The target is a bacterial protein of the NADAR family, or possibly one domain of it. Its site combines a helical stretch with neighboring loops and is approached by a 67-residue minibinder with two helices.

Target sequence: MSIYNRAALLEAIENGEVFEYLLFYGHKASTDGSVTASCCSQWFPAPFKIDGVEYSTAEHFMMAAKARLFNDSEMLENILACQSPKEAKAFGRKVRNFEGDVWKNHCTQIVVAANHAKFSQNQAFTEWLVATAPKVLVEASLWDRIWGIGMAQSNPKALDPSQWKGENLLGFALMQVRDQLSKID

Starting binder sequence: SRRAELSRQIRALEQEVRDYKREFDRLKRLADKKLSSEIDDQIASLEPKGRKVMVQIAALEKERAKQ

Folding the sequences together gives this model.
């Protein structure tokens, strides 16, 4: 059963299905090197390659894809050269010829592609992600209502998708990647 | 009443979170104009502050539910 958006999740709950939830937030690596839920963050340092280009974080790839989508070669160059996801995001805000509806139509595919490469190219991350099944992955960002749920983990309503203030697009994208990786022999 | 007092405390803390959100949004708009490590650091500091207040709200909500 493929549940990759909030509407599908709510429909499944209405039909009597019961879910467990894994809430994640933050990008800080553990001090002992163990894999934690922080690996789900798009800012987590996790190098990967797509088409011969190395990206330090999923955020770098997402912002590079945004610059490519709108043909902004100057911002693309800046994004590929910068070291931090904070800088990459800042350059992504400056991408010229930006059209929000066009970005919205592509951004889920871009996030799935970034995270598929990120996780598949690191066996420990793959193993962690696959092991989270069948939990619903939830980005508990206090203020991000697109990629997260717009509420913190401490809010008990975070365990009730009908009360979410955001779409949780990142959580669902990671569930899609998890399913793709579970099918690869 | 105890319940009413807890509700007033929760509302005051909720306002504090809204104030942090307002400042966060303001600083995000400033960051669109220029790269600045000081502005970026200020932005990064606000969500942890909001999350700390949300923990306090959750604790008070639990106490209110016992009333």
């Amino acid at each position: 059963m493929s549940i990759y958006n909030r509407a599908a999740l709510l429909e499944a709950i209405e039909n009597g299905e019961v879910f467990e939830y894994l809430l994640f937030y933050g990008h800080k690596a553990s001090t002992d090197g163990s894999v934690t839920a922080s690996c789900c963050s798009q800012w987590f340092p996790a190098p990967f390659k797509i088409d011969g280009v190395e990206y330090s974080t999923a955020e770098h790839f997402m912002m590079a894809a945004k610059a490519r989508l709108f043909n902004d070669s100057e911002m693309l160059e800046n994004i590929l050269a910068c070291q931090s996801p904070k800088e990459a995001k800042a350059f992504g805000r400056k991408v010229r010829n930006f059209e929000g509806d066009v970005w919205k139509n592509h951004c889920t595919q871009i996030v799935v592609a970034a995270n598929h490469a990120k996780f598949s190219q690191n066996q420990a991350f793959t193993e962690w992600l696959v092991a989270t099944a069948p939990k619903v992955l939830v980005e508990a960002s206090l203020w991000d209502r697109i990629w997260g749920i717009g509420m913190a983990q401490s809010n008990p309503k975070a365990l009730d998708p009908s009360q979410w203030k955001g779409e949780n697009l990142l959580g669902f994208a990671l569930m899609q990647v998890r399913d793709q990786l579970s099918k690869i022999d | 009443s105890r319940r009413a007092e807890l509700s007033r405390q929760i509302r005051a803390l909720e306002q504090e979170v809204r104030d942090y959100k307002r400042e966060f949004d303001r600083l995000k708009r400033l960051a669109d104009k220029k790269l600045s490590s000081e502005i970026d650091d200020q932005i990064a500091s606000l969500e942890p502050k909001g999350r700390k207040v949300m923990v306090q709200i959750a604790a008070l909500e639990k106490e209110r539910a016992k009333q």

The target's helical stretch runs from Lys86 to Lys94, and its loops include Tyr25, Trp43, Ala140 to Trp143, and Ala152 to Ser154. All structures and binding outcomes here are computed, not measured. Every substitution is in the binder, and each variant is compared with the current lead, initially the starting design.

## Variant 1

Lys21→Tyr and Ala31→Ser alter the first helix, where Lys21 packs against target Trp143 and Ala31 grazes target Arg93. The pair is predicted to be strongly unfavorable to binding. No reliable pose emerges, so the cause is uncertain, though a rigid ring may fit less well than lysine's flexible chain.

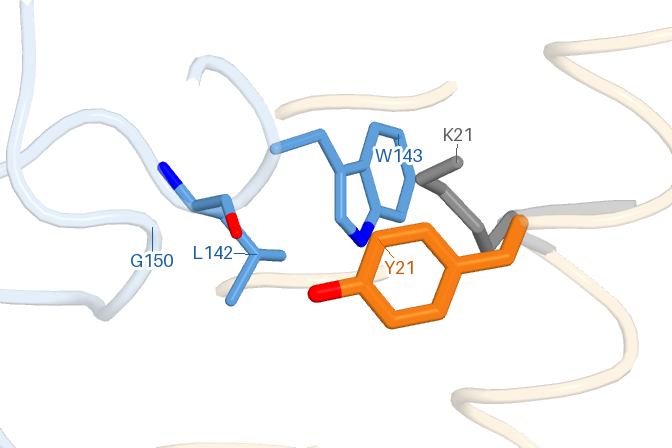
Lys21→Tyr is overlaid on the earlier pose near Leu142, Trp143 and Gly150, with the old side chain gray, the new one orange and target residues blue. Only one of the repeated predictions is pictured each time, with dashes for its possible hydrogen bonds; the description keeps to bonds found in a majority of the models.

## Variant 2

Lys21→Gly removes a side chain lying against target Trp143, while Asp41→Glu lengthens one that forms a salt bridge with target Lys86. Carrying both, the binder is expected to attach far less firmly. Its placement is unresolved. Glutamate keeps the charge, but glycine gives up packing and may loosen the helix.

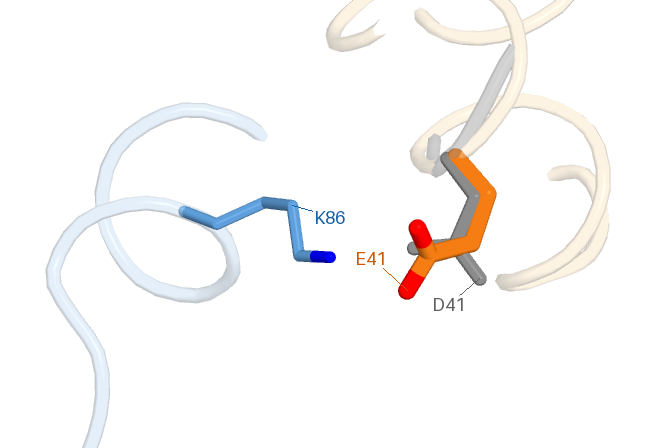
Asp41→Glu is overlaid on the earlier pose beside target Lys86.

## Variant 3

This variant combines Phe24→Leu, Arg51→Leu and Ala58→Ile. Phe24 rests on target Trp143, Arg51 contacts target Tyr25 and hydrogen-bonds to the backbone of target Ala140, and Ala58 skims target Ser154. Relative to the current lead, predicted affinity falls sharply. No dependable complex results, perhaps because leucine can supply neither the aromatic face nor the hydrogen bond.

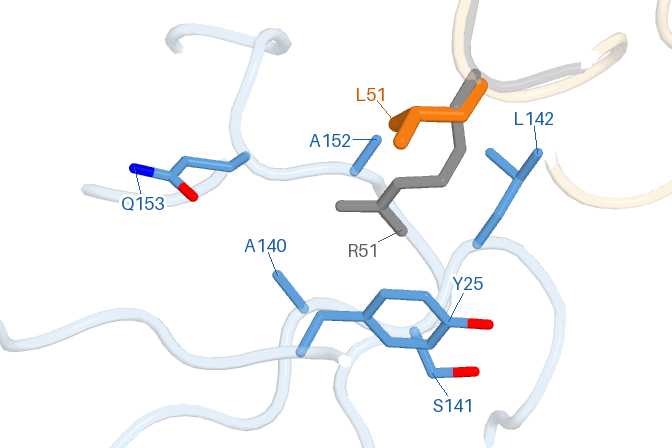
Arg51→Leu is overlaid on the earlier pose near target Tyr25, Ala140 and Ala152.

## Variant 4

Asp32→Ile, Leu35→Phe and Arg51→Gln are tested together. Asp32 forms a salt bridge with target Arg93, Leu35 reaches from the binder's loop to target Ala90 and Phe91, and Arg51 meets target Tyr25 and Ala140. Adding them should make binding much tighter in the model, and all are carried forward.

Ile32 gives up the salt bridge and only brushes target Lys94, while Phe35 packs against target Phe91 and Lys94. Gln51 preserves the Tyr25 contact and the hydrogen bond to Ala140, and adds packing on target Ala152. Elsewhere, the backbone of binder Ala31 hydrogen-bonds to target Lys94, and binder Ala44 and Glu47 gain contacts with target Lys86 and Ser141, respectively. Aromatic packing and a compact hydrogen-bonding amide plausibly help, but their effects cannot be separated.

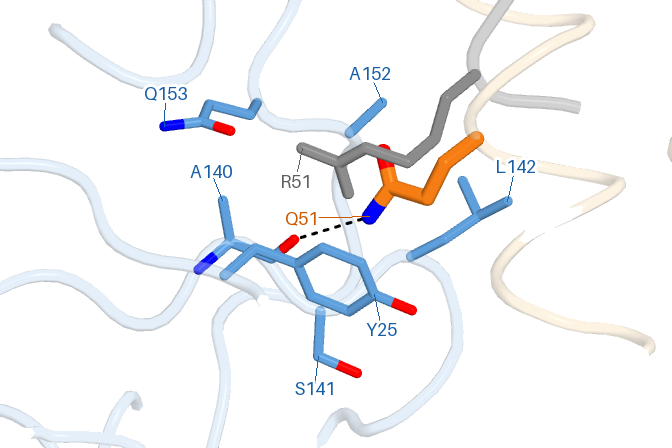
Arg51→Gln is shown with target Tyr25, Ala140 and Ala152.

## Variant 5

Tyr20→Arg and Phe24→Tyr change rings that lie against target Trp143, and Gly50→Ala adds a methyl group at a position barely reaching target Leu142. The calculation suggests much poorer binding. Without a trustworthy pose, disturbed packing around the tryptophan is only a possible explanation.

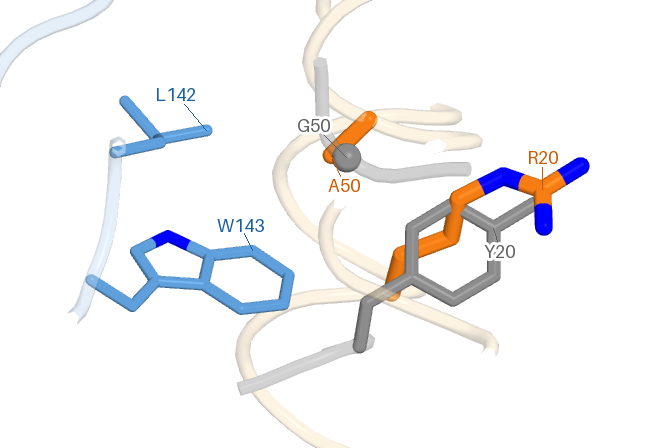
Gly50→Ala and Tyr20→Arg are shown with target Leu142 and Trp143.

## Variant 6

Tyr20→Arg, at the contact with target Trp143, is paired with Lys62→Ala, which replaces a residue with no persistent target contact. In the current lead, they appear highly unfavorable to predicted binding. The binder has no clear placement. Because Lys62 lies outside the interface, losing the tyrosine ring is the likelier cause.

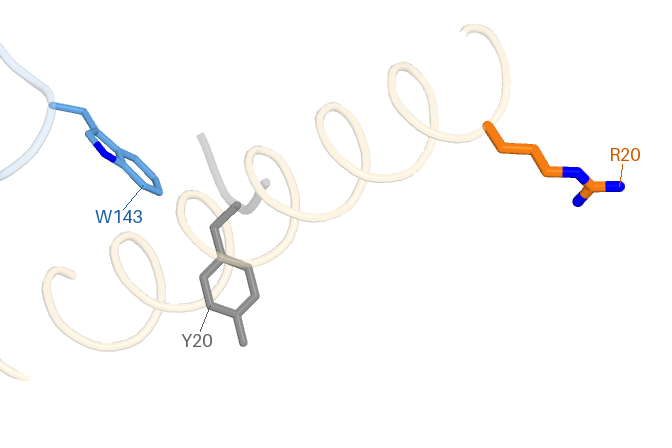
Tyr20→Arg is overlaid on the earlier pose beside target Trp143.

## Variant 7

Tyr20→Arg and Gly50→Ala alter the positions beside target Trp143 and Leu142, respectively, leaving Phe24 intact. With these substitutions, the binder is predicted to hold far less firmly. The pose is again unreliable. Arg20 is common to variants 5 to 7, suggesting that a flexible cation replaces this ring poorly, although it is never tested alone.

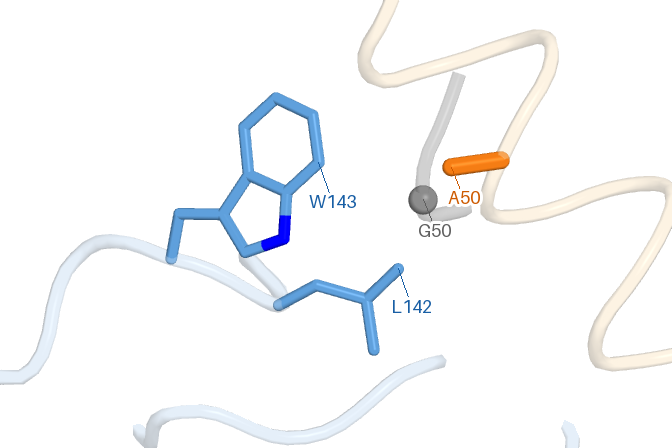
Gly50→Ala is shown with target Leu142 and Trp143.

## Variant 8

Lys21→Glu reverses a charge beside target Trp143, and Glu47→Thr shortens a side chain in the second helix. Glu47 packs against target Tyr25, Ser141, Leu142 and Trp143, and hydrogen-bonds to Ser141 and the Leu142 backbone. Against the current lead, computed affinity drops steeply. No credible pose is found. Threonine is probably too short to maintain that network, and the charge reversal may contribute.

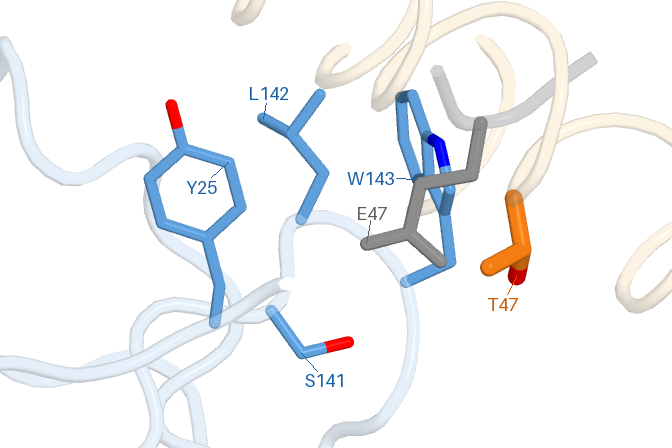
Glu47→Thr is shown with target Tyr25, Ser141, Leu142 and Trp143.

## Variant 9

Lys28→Glu and Gly50→Leu replace residues that lightly touch target Arg93 and Leu142, respectively. Introducing them is expected to make binding much weaker. The complex is poorly defined. Glutamate could in principle pair with the arginine, whereas leucine may crowd the target loop.

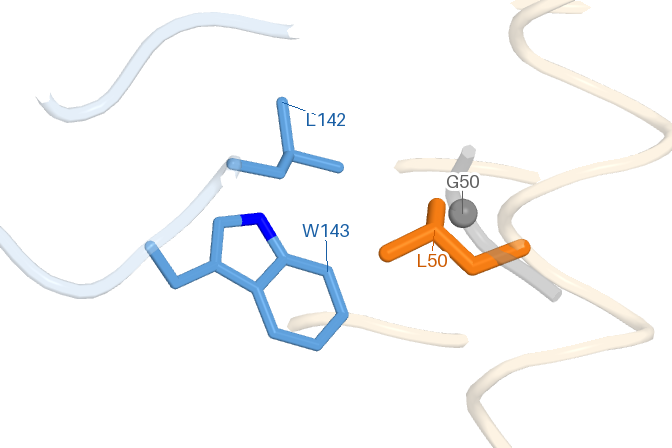
Gly50→Leu is overlaid on the earlier pose near target Leu142 and Trp143.

## Variant 10

Phe24→Leu, Lys28→Ala and Glu47→Tyr affect, in turn, packing on target Trp143, a glancing contact with target Arg93, and hydrogen bonds to target Ser141 and Leu142. Modelling points to far poorer binding. No convincing placement remains. A bulky phenol is unlikely to reproduce the carboxylate's bonds, and Leu24 again removes an aromatic face.

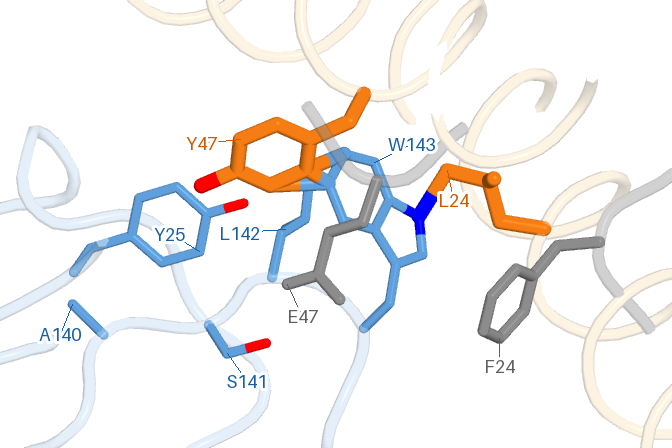
Glu47→Tyr and Phe24→Leu are shown with target Tyr25, Ser141, Leu142 and Trp143.

## Variant 11

This variant carries Tyr20→Val, Phe35→Ala and Glu47→Arg. Tyr20 contacts target Trp143, Phe35 contacts target Phe91 and Lys94, and Glu47 engages the target loop around Ser141. The combination seems strongly unfavorable to modelled binding. The pose is uncertain, plausibly because both rings are lost and a hydrogen-bond acceptor becomes a donor.

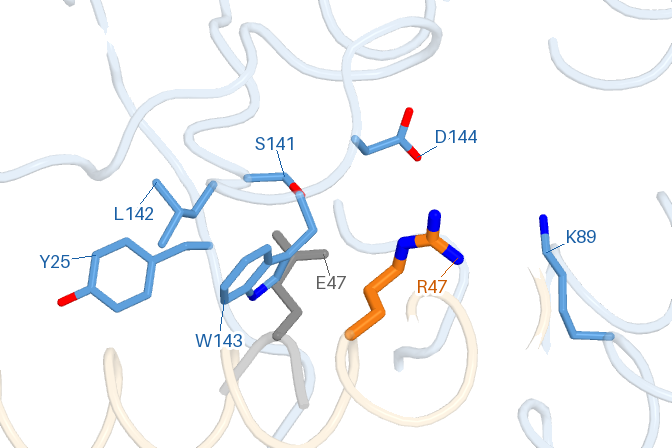
Glu47→Arg is shown with target Tyr25, Ser141, Leu142, Trp143 and Asp144.

## Variant 12

Asp40→Leu, Leu46→Ala and Gly50→Ala all lie in the second helix. In the current lead, Asp40 touches target Ala90 and forms a salt bridge with target Arg93, Leu46 packs against target Trp143, and Gly50 grazes target Leu142. So modified, the binder is predicted to attach more firmly, and this becomes the current lead.

Leu40 trades the salt bridge for packing along target Lys86, Glu87 and Ala90, while Ala46 and Ala50 both meet target Trp143. Binder Lys28 now rests on target Arg93, and Phe35 gains target Glu87 and Ala90, but both Phe35 and Ala31 lose their contacts with target Lys94. Nonpolar coverage of the helix and a closer fit around the tryptophan may jointly explain the gain. Ala50 is evidently tolerated here, which further implicates Arg20 in variants 5 and 7.

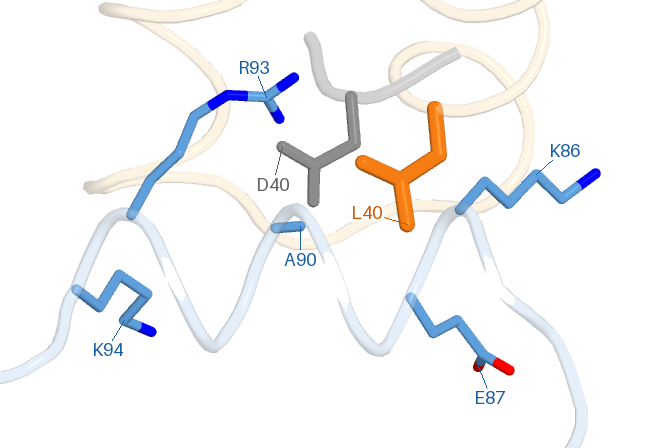
Asp40→Leu is shown with target Lys86, Glu87, Ala90 and Arg93.

## Variant 13

Lys28→Phe replaces the side chain lying on target Arg93, and Phe35→Met replaces the ring against target Glu87, Ala90 and Phe91. With the current lead as the baseline, predicted affinity is much lower. The model offers no firm pose. Methionine may cover the helix less well, or a ring at position 28 may not fit.

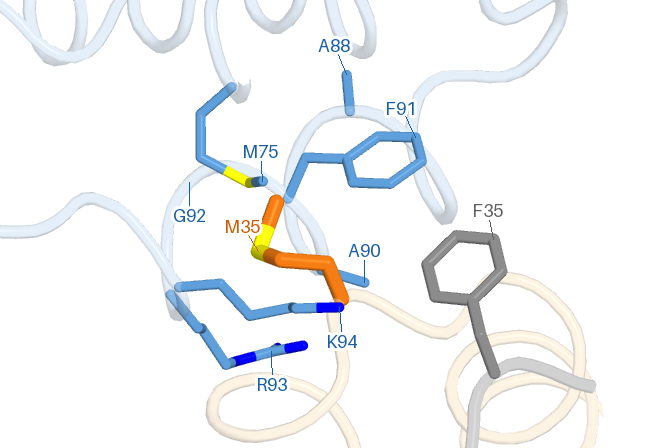
Phe35→Met is overlaid on the earlier pose near target Ala90, Phe91, Arg93 and Lys94.

## Variant 14

Phe35→Leu and Leu40→Ala shrink side chains covering the target helix around Glu87 and Ala90, while Glu47→Gln neutralizes the partner of target Ser141 and Leu142. Adding the set is expected to weaken binding greatly. No placement is dependable. Reduced packing, loss of the carboxylate, or both could be responsible.

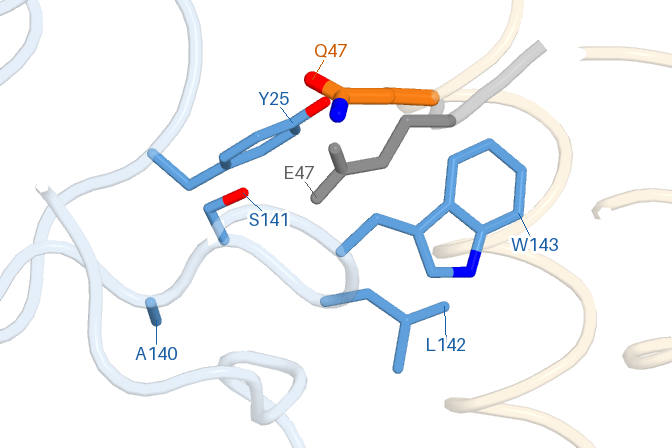
Glu47→Gln is overlaid on the earlier pose near target Tyr25, Ser141, Leu142 and Trp143.

## Variant 15

Tyr20→Leu, Leu40→Glu and Ile43→Ser are combined. Tyr20 lies on target Trp143, Leu40 on target Lys86, Glu87 and Ala90, and Ile43 just reaches target Arg93. The prediction indicates far poorer binding. The arrangement is unresolved, but position 20 again loses its ring, and Glu40 may be repelled by target Glu87.

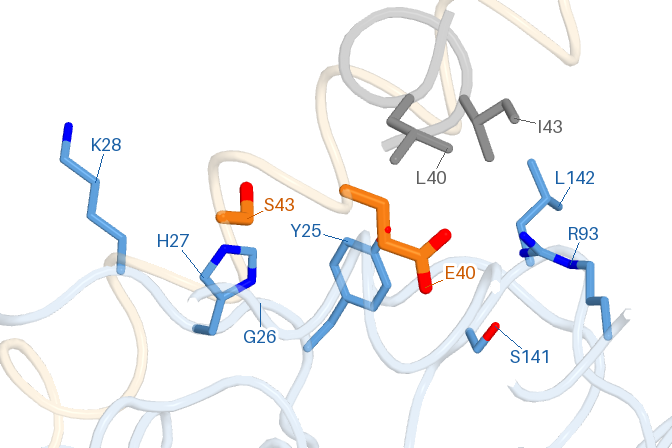
Leu40→Glu and Ile43→Ser are overlaid on the earlier pose with target Tyr25, Arg93, Ser141 and Leu142.

## Variant 16

Glu16→Ile changes a residue with no lasting target contact, and Phe24→Tyr adds a hydroxyl to a ring against target Trp143. In the current lead, the pair appears favorable to predicted binding, and both are kept. Ile16 still makes no steady contact and Tyr24 retains the tryptophan packing, so the contacts do not explain the gain. Position 24 does seem to accept either ring.

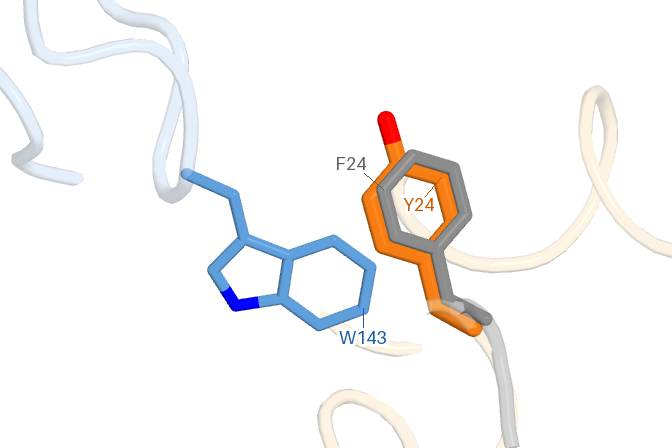
Phe24→Tyr is shown beside target Trp143.

## Variant 17

This variant introduces Lys28→Asn, Gln51→Val and Ala58→Tyr. Lys28 rests on target Arg93, Gln51 contacts target Tyr25 and Ala152 and hydrogen-bonds to the Ala140 backbone, and Ala58 meets target Ser154. Carrying these changes, the binder is expected to attach less firmly, and they are not retained.

Asn28 adds a hydrogen bond to target Arg93, Tyr58 adds one to target Asn155, and binder Glu47 gains one to the target Trp143 backbone. Val51, however, packs on target Leu142 and Ala152 without the Tyr25 contact or the bond to Ala140. Glu47 also loses its packing on target Ser141, and binder Met54 loses its contacts with target Ala152 and Ser154. These losses may outweigh the new bonds, consistent with the result for nonpolar Leu51 in variant 3.

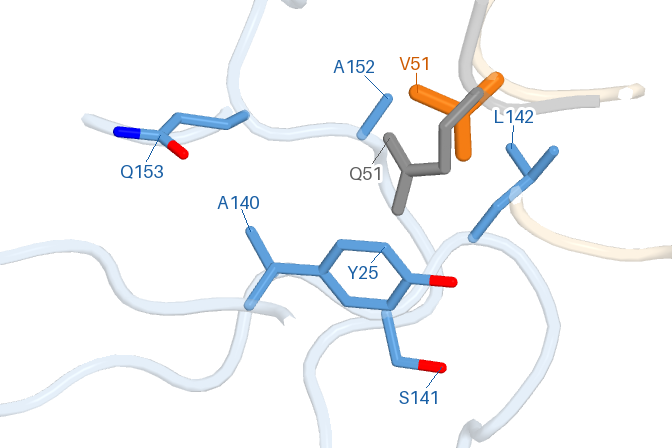
Gln51→Val is shown with target Tyr25, Ala140, Leu142 and Ala152.

## Final design and site preferences

The best design is variant 16, which has a confidently modelled interface and is predicted to bind far better than the starting design. It carries Glu16→Ile, Phe24→Tyr, Asp32→Ile, Leu35→Phe, Asp40→Leu, Leu46→Ala, Gly50→Ala and Arg51→Gln.

Final binder sequence: SRRAELSRQIRALEQIVRDYKREYDRLKRLAIKKFSSEILDQIASAEPKAQKVMVQIAALEKERAKQ

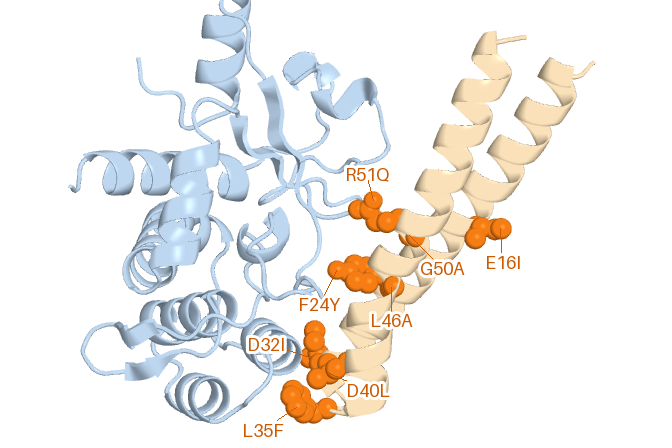
The final complex is shown with the target pale blue, the binder pale orange and side chains that differ from the start as orange spheres.

Because every variant combines substitutions, preferences at individual positions are inferences. Around target Trp143, the predictions favor aromatic rings at binder positions 20 and 24, lysine at 21, and small alanines at 46 and 50. Near target Tyr25 and Ala140 to Leu142, they favor glutamate at 47 and a hydrogen-bond donor such as glutamine at 51, with binder Met54 and Ala58 extending the interface to target Ser154. Along the target helix, they favor nonpolar packing by binder Phe35 and Leu40, flanked by Lys28 on target Arg93 and Asp41 paired with target Lys86. Salt bridges to Arg93 appear dispensable.

The predictions argue against removing the rings at binder positions 20, 24 and 35, replacing Lys21 or Glu47, placing a bulky residue at 50, or making position 51 nonpolar.